# Redesigning a Nanobody Against an EAL Domain-Containing Protein

The target is an EAL domain-containing protein from Paracoccaceae; the sequence shown may be one domain of it.

Target sequence: MYSTEISPVVFNPANRVFEALVTFRENNDIERIPCSLRFPIDATPSQVIPALLRQAREKRKNNRILLVSRLDSATAPRAA

The binder is a nanobody, numbered sequentially along its chain.

Starting nanobody: QVQLVESGGGLVQAGGSLRLSCAASGRIYSNKYMGWFRQAPGKEREFVAVVSLSGGSTDYAHSVKGRFTISRDNAKNTVYLQMNSLKPEDTAVYYCAVGPLAYLEEAYDYWGQGTQVTVSS

This is the structural model for those sequences.
Amino acid sequence: MYSTEISPVVFNPANRVFEALVTFRENNDIERIPCSLRFPIDATPSQVIPALLRQAREKRKNNRILLVSRLDSATAPRAA
Amino acid sequence: QVQLVESGGGLVQAGGSLRLSCAASGRIYSNKYMGWFRQAPGKEREFVAVVSLSGGSTDYAHSVKGRFTISRDNAKNTVYLQMNSLKPEDTAVYYCAVGPLAYLEEAYDYWGQGTQVTVSS
């Protein structure tokens, strides 16, 4: 079972960003990704939500890449 | 990892004032927020106030705006909540928290144990 959920989008006037928490569920695995993006102050949810979801997917992809790199470094160092 | 310790709670008559403190130990990066939340008996926890650690900008829940002031000590990882003109409705356990987003409770990573504020009529 796979699902992606996004929290209500909230505007942060201090940093002029839209905030949301994106939750990825894969069977019993849950990954929650905090997202924020700068948009013009008149941006609509239909403009902002897809961008926040893209950011969440990129952050999740980067987290998984970093995990693989740490495992490679711990088991098979490449000094030369 | 961050440890948060709230203090300053207590019993006060309506119209009175209290100042809450939240001392953070450990490393907090400047791209984080420190906020106050509260939970009254039988109610869900709700946002009260927040300060940005990068720029010092603040915001408040509508129900406390004009009465409560959040501030920080620039030299320390300490945040204060000055609560004036207290009402019985402000009775709650007050929690300090740190996280990467300002308003979404679910995004806050570190929480204090809470301090009780009781406002008698």

Every structure and every effect on binding described here is computed by a prediction model; none has been measured in a laboratory.

## Round 1: Phenylalanine for Asp59, Isoleucine for Leu104

The first round places phenylalanine at Asp59 in CDR2 and isoleucine at Leu104 in CDR3. Asp59 has no steady contact with the target, while Leu104 packs against the target's Glu19 and Ala20.

The prediction flags affinity as flat, so the starting design remains the reference. Phe59 now packs on the target's Ala14, and Ile104 keeps both of its predecessor's contacts while adding Val10. Isoleucine is as greasy as leucine and similar in size, which probably explains why it is tolerated.

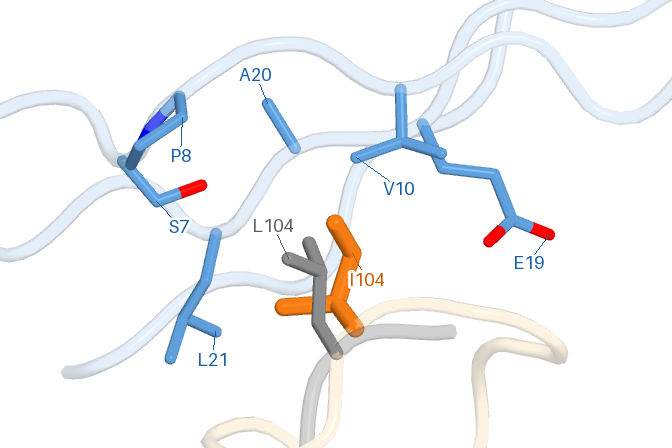
Isoleucine in place of Leu104, with the old side chain in gray, the new one in orange and target residues including Val10, Glu19 and Ala20 in blue. Dashes in these pictures mark polar contacts in a single prediction; the discussion ignores those that don't recur across predictions.

## Round 2: Serine for Gly55, Phenylalanine for Asp59

Two CDR2 positions change together: serine in place of Gly55 and, once more, phenylalanine in place of Asp59. Neither original residue holds a steady contact with the target.

This double variant is predicted to show reduced binding to the target, and the reference stands. The model places neither new side chain with confidence. The contacts do not explain the loss, and the pair cannot show which substitution is responsible.

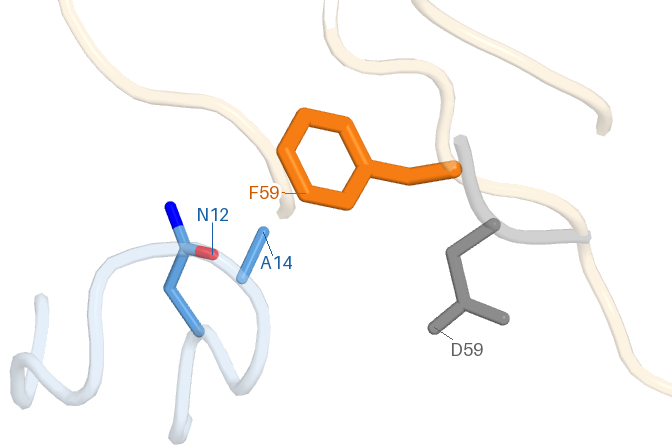
Phenylalanine in place of Asp59, shown with the target's Asn12 and Ala14.

## Round 3: Leucine for Tyr33, Serine for Tyr103

Here leucine replaces Tyr33 in CDR1 and serine replaces Tyr103 in CDR3. Tyr33 hydrogen-bonds to the target's Asn12 and Asn15. Tyr103 packs against Val10, Asn12 and Pro13, and its backbone hydrogen-bonds to Glu19.

Together, the two changes are predicted to hurt binding, and neither is kept. Both new residues lack a reliable modelled position. Leucine cannot form side-chain hydrogen bonds, and serine offers far less surface than tyrosine, so either loss may contribute.

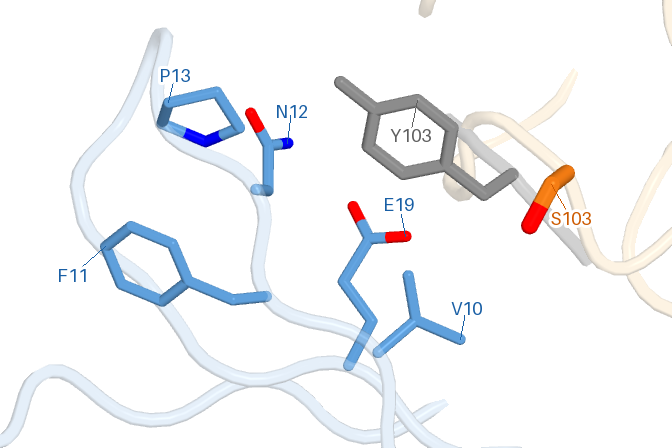
Serine in place of Tyr103, laid onto the earlier design's pose, near the target's Val10, Asn12, Pro13 and Glu19.

## Round 4: Tyrosine for Lys32

A single CDR1 substitution puts tyrosine in place of Lys32, a residue with no steady contact with the target.

Introduced into the reference, it is predicted to produce no net change in binding, and lysine stays. Tyr32 makes no steady contact either. A side chain that meets nothing on the target probably has little direct influence, whether charged or aromatic.

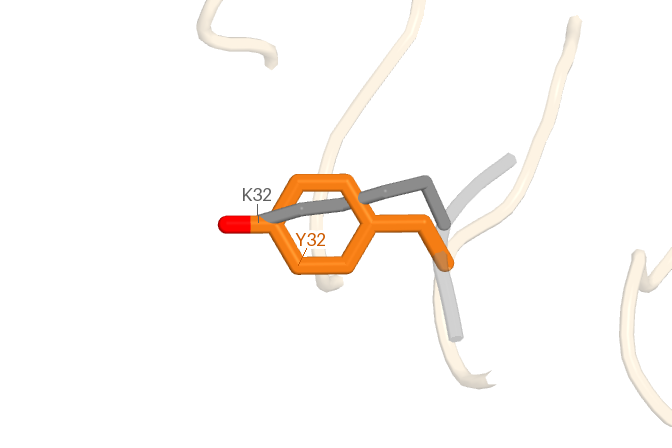
Tyrosine in place of Lys32, with no target residue close enough to be drawn.

## Round 5: Arginine for Leu101

Arginine replaces Leu101, a CDR3 residue that packs on the target's Glu19 and Pro34.

By prediction, the change seems to hurt, and leucine is retained. Arg101 has no dependable placement in the model. Its positive charge might have been expected to suit the negative Glu19, but any such attraction apparently does not repay the loss of a compact, greasy side chain.

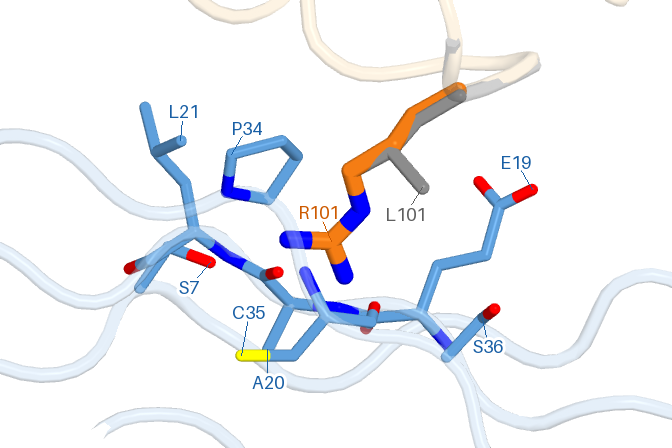
Arginine in place of Leu101, laid onto the earlier design's pose, near target residues including Glu19 and Pro34.

## Round 6: Methionine for Leu101, Arginine for Ala102

Methionine now takes the place of Leu101, and arginine that of its neighbor Ala102. Leu101 packs on the target's Glu19 and Pro34; Ala102 contributes a backbone hydrogen bond to Glu19.

The prediction flags affinity as down, and the reference is unchanged. Neither new residue settles into a trustworthy pose. Arginine is much bulkier than alanine and may disturb this stretch of the loop, but methionine changes at the same time, so the blame cannot be divided.

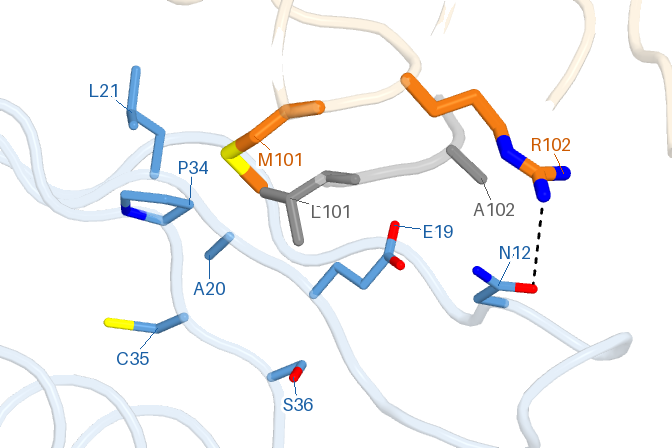
Methionine in place of Leu101 and arginine in place of Ala102, near target residues including Asn12, Glu19 and Pro34.

## Round 7: Glycine for Ser57

Glycine replaces Ser57 in CDR2, removing a small side chain that only grazes the target's Ala14.

The variant is predicted to show unchanged binding to the target, so serine remains in the reference. Gly57 makes the same marginal contact with Ala14. With so little touching at the outset, there was probably little to lose.

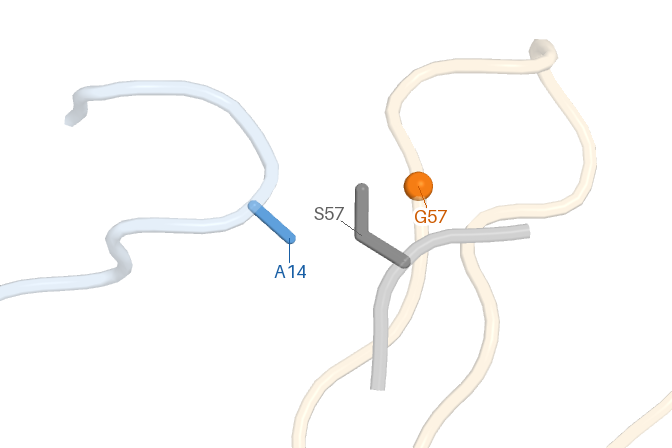
Glycine in place of Ser57, beside the target's Ala14.

## Round 8: Glutamine for Tyr103

This round returns to Tyr103 alone, replacing it with glutamine. The tyrosine packs on the target's Val10, Asn12 and Pro13, and its backbone hydrogen-bonds to Glu19.

The change is predicted to help binding by a large margin, and Gln103 enters the reference. It gives up the packing on Pro13 but keeps Val10, Asn12 and the backbone hydrogen bond. Elsewhere, Tyr33 now also packs on Asn15, Ser52 hydrogen-bonds to Asn15, and the Ser57 side chain hydrogen-bonds to the backbone of Ala14. A smaller, non-aromatic side chain may let the other loops engage more fully.

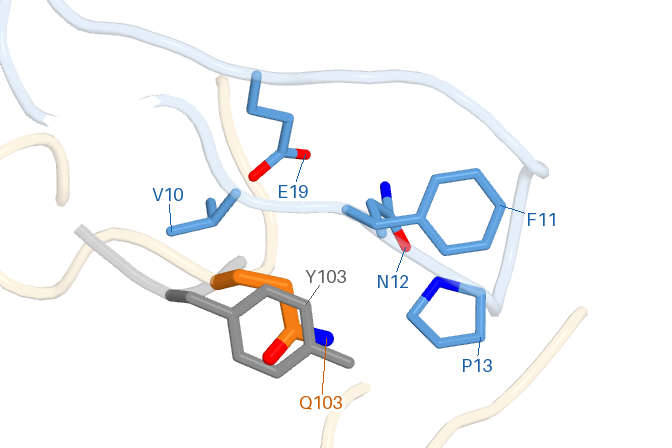
Glutamine in place of Tyr103, near the target's Val10, Asn12, Pro13 and Glu19.

## Round 9: Aspartate for Ser57

Aspartate is tried in place of Ser57, which in the new reference packs on the target's Ala14 and hydrogen-bonds to its backbone.

Introduced into the reference, it is predicted to produce a loss in binding, so Ser57 stays. Asp57 still packs on Ala14 but forfeits the hydrogen bond, and Ser52 loses its own bond to Asn15. The added negative charge is a plausible cause.

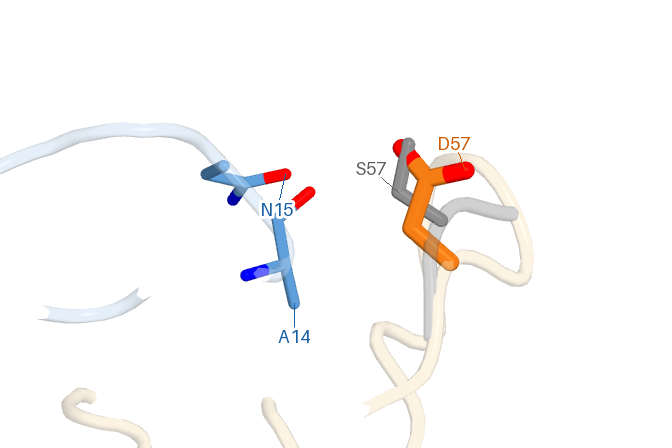
Aspartate in place of Ser57, near the target's Ala14 and Asn15.

## Round 10: Aspartate for Leu104

Aspartate replaces Leu104, which now packs on the target's Val10, Glu19 and Ala20.

By prediction, the change seems to hurt badly, and leucine is kept. No confident position emerges for Asp104. A negative charge suits neither the greasy Val10 and Ala20 nor the like-charged Glu19, which probably accounts for much of the loss.

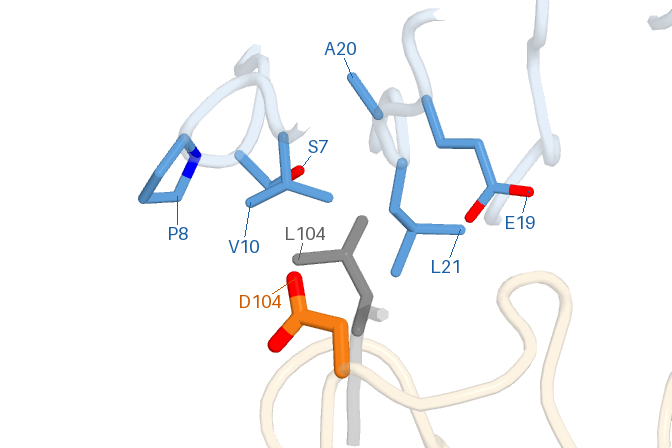
Aspartate in place of Leu104, near target residues including Val10, Glu19 and Ala20.

## Round 11: Leucine for Tyr33, Glycine for Ser52

Leucine again replaces Tyr33, this time alongside glycine in place of Ser52 in CDR2. Tyr33 hydrogen-bonds to the target's Asn12 and Asn15 and packs on Asn15, to which Ser52 also hydrogen-bonds.

The prediction flags affinity as sharply down, and both original residues remain. The model cannot place either replacement reliably. Both substitutions remove polar side-chain groups facing polar asparagines, a likely reason for the drop, though their shares cannot be separated.

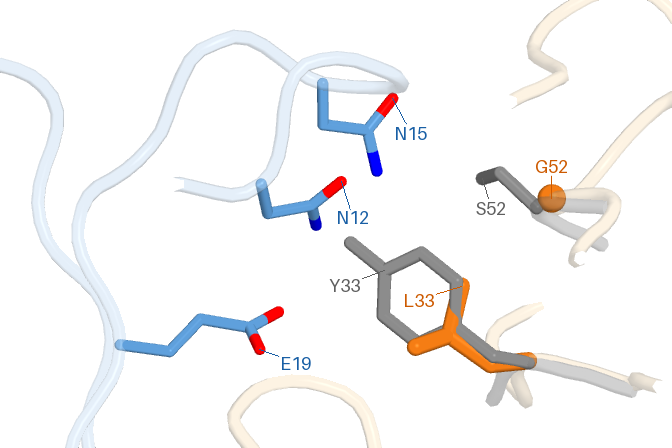
Leucine in place of Tyr33 and glycine in place of Ser52, laid onto the earlier design's pose, near the target's Asn12, Asn15 and Glu19.

## Round 12: Phenylalanine for Leu101

Leu101, still packed on the target's Glu19 and Pro34, gives way to phenylalanine.

This variant is predicted to show greatly reduced binding to the target, and the reference keeps leucine. Phe101 finds no secure place in the model. Since phenylalanine is also greasy, hydrophobicity alone does not seem to be enough; its larger ring may simply fit poorly.

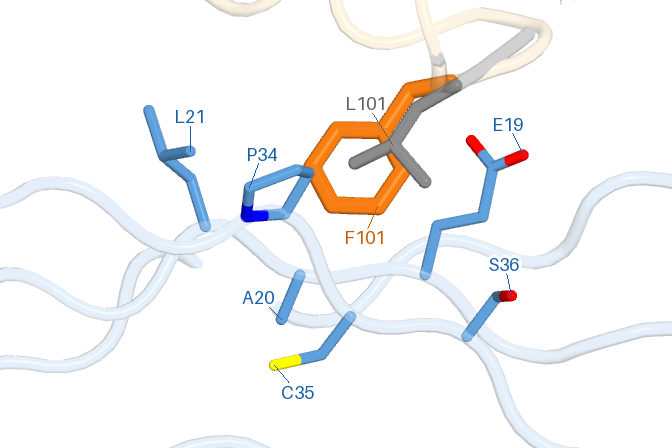
Phenylalanine in place of Leu101, laid onto the earlier design's pose, near target residues including Glu19 and Pro34.

## Round 13: Serine for Gly55

Serine is placed at Gly55 again, now without a companion change. The glycine has no steady contact with the target.

The change is predicted to help binding, and Ser55 joins Gln103 in the reference. It gains a hydrogen bond to the target's Asn15, so a small polar side chain probably suits this asparagine. In Round 2 the same serine came with Phe59 and on a different reference, so that result does not contradict this one.

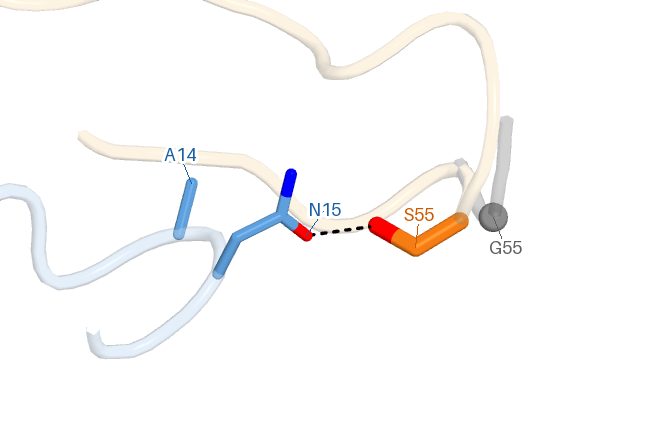
Serine in place of Gly55, near the target's Ala14 and Asn15.

## Round 14: Tyrosine for Gln103, Asparagine for Leu104

Tyrosine returns in place of Gln103, and asparagine replaces Leu104. Gln103 packs on the target's Val10 and Asn12, with a backbone hydrogen bond to Glu19; Leu104 packs on Val10, Glu19 and Ala20.

Introduced into the reference, the pair is predicted to produce a large loss in binding, and neither is adopted. Tyr103 regains Pro13 and keeps the other contacts. Asn104 hydrogen-bonds to Ser7 and packs on Leu21, but the leucine's packing is gone, as is that of Ala102 on Asn12. Polar asparagine is probably a poor substitute for leucine here, though Tyr103 may share the blame.

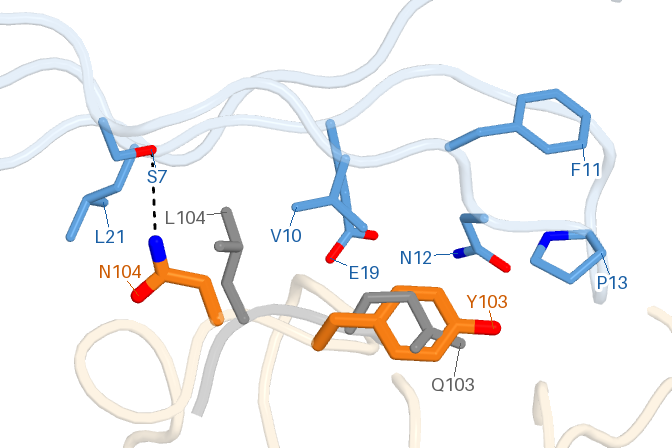
Tyrosine in place of Gln103 and asparagine in place of Leu104, near target residues including Ser7, Val10, Asn12, Pro13 and Leu21.

## Round 15: Glycine for Pro100

Glycine replaces Pro100, the CDR3 residue that packs on the target's Pro34.

By prediction, the change seems to hurt severely, and proline stays. Gly100 has no well-defined pose. Glycine has no side chain to pack with and is more flexible than proline, and either property could weaken this end of the loop.

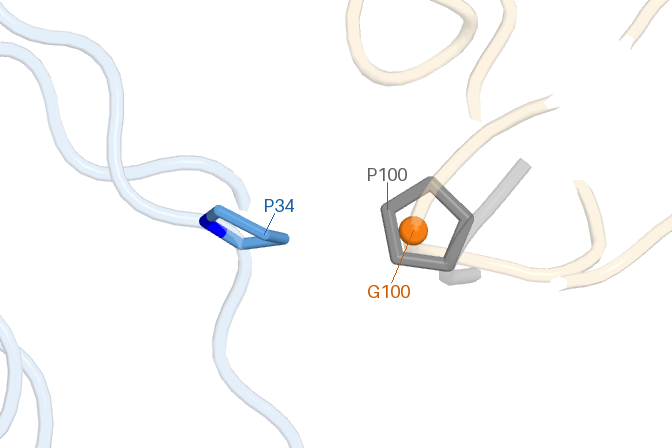
Glycine in place of Pro100, near the target's Pro34.

## Round 16: Serine for Asp59, Isoleucine for Leu104

Serine replaces Asp59, which in the current reference packs on the target's Pro13, and isoleucine again replaces Leu104, which packs on Val10, Glu19 and Ala20.

The prediction flags affinity as up, and both substitutions are carried forward. Ser59 still packs on Pro13; Ile104 holds Glu19 and Ala20 but not Val10. These contacts do not explain the gain, and the credit cannot be assigned to either change.

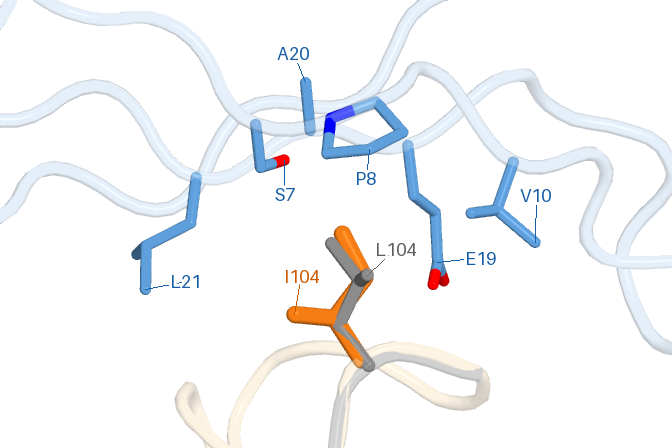
Isoleucine in place of Leu104, near target residues including Val10, Glu19 and Ala20.

## Round 17: Methionine for Leu101, Valine for Gln103

Methionine replaces Leu101, which packs on the target's Glu19 and Pro34, and valine replaces Gln103, which packs on Val10, Asn12 and Pro13 and hydrogen-bonds to Glu19 through its backbone.

The double variant is predicted to show much reduced binding to the target, and the reference stands. Neither newcomer is placed with confidence. Valine lacks glutamine's polar group, which may matter beside Asn12, but methionine could equally be at fault.

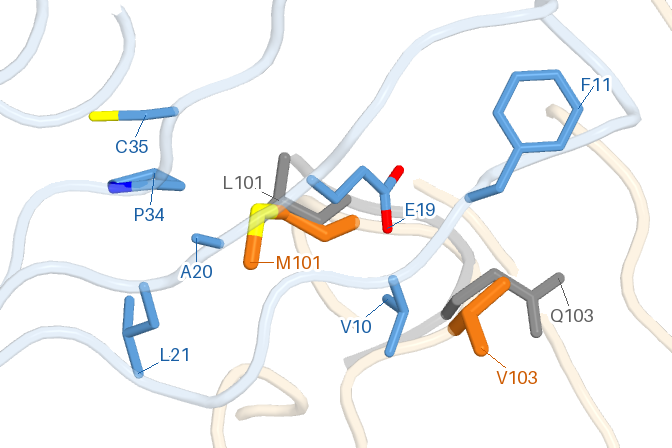
Methionine in place of Leu101 and valine in place of Gln103, near target residues including Val10, Glu19 and Pro34.

## The Best Design

The best design is the reference from Round 16, carrying Gln103, Ser55, Ser59 and Ile104. It is predicted to bind far better than the starting nanobody, through an interface modelled with moderate confidence.

Final nanobody: QVQLVESGGGLVQAGGSLRLSCAASGRIYSNKYMGWFRQAPGKEREFVAVVSLSSGSTSYAHSVKGRFTISRDNAKNTVYLQMNSLKPEDTAVYYCAVGPLAQIEEAYDYWGQGTQVTVSS

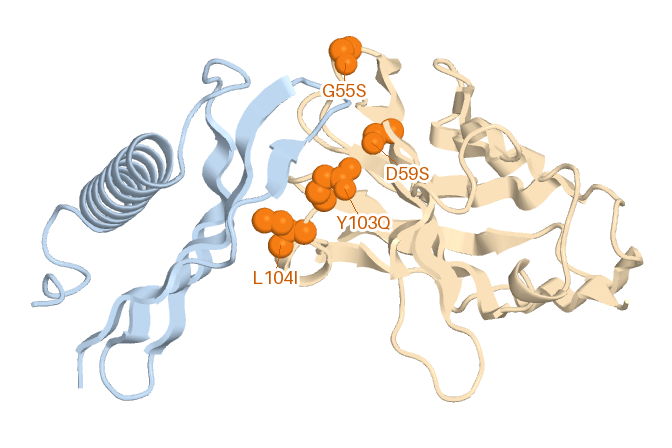
The whole final complex, with the target in pale blue, the binder in pale orange and the side chains that differ from the start as orange spheres.

## What This Target Wants from a Binder

The predictions favor a CDR3 that runs from Pro100 to Ile104 along the target's Val10, Asn12, Glu19, Ala20 and Pro34. Position 100 favors proline over glycine. Position 101 favors leucine: arginine and phenylalanine each fail alone, and methionine fails in two pairs. Position 102 probably wants to stay small, though arginine was tried there only alongside another change. Position 103 favors glutamine over tyrosine. Position 104 wants a greasy, branched side chain, leucine or isoleucine, and aspartate should be avoided; asparagine also looks poor, but was tested only in a pair.

Around the target's Pro13, Ala14 and Asn15, the predictions favor small polar side chains in CDR2. Serine at 55 helps on its own, and serine at 57 is preferred to aspartate once its hydrogen bond has formed. Serines at 52 and 59 look suitable, but only paired changes support them. In CDR1, Tyr33 appears worth keeping for its bonds to Asn12 and Asn15, again on paired evidence, while position 32 seems to matter little.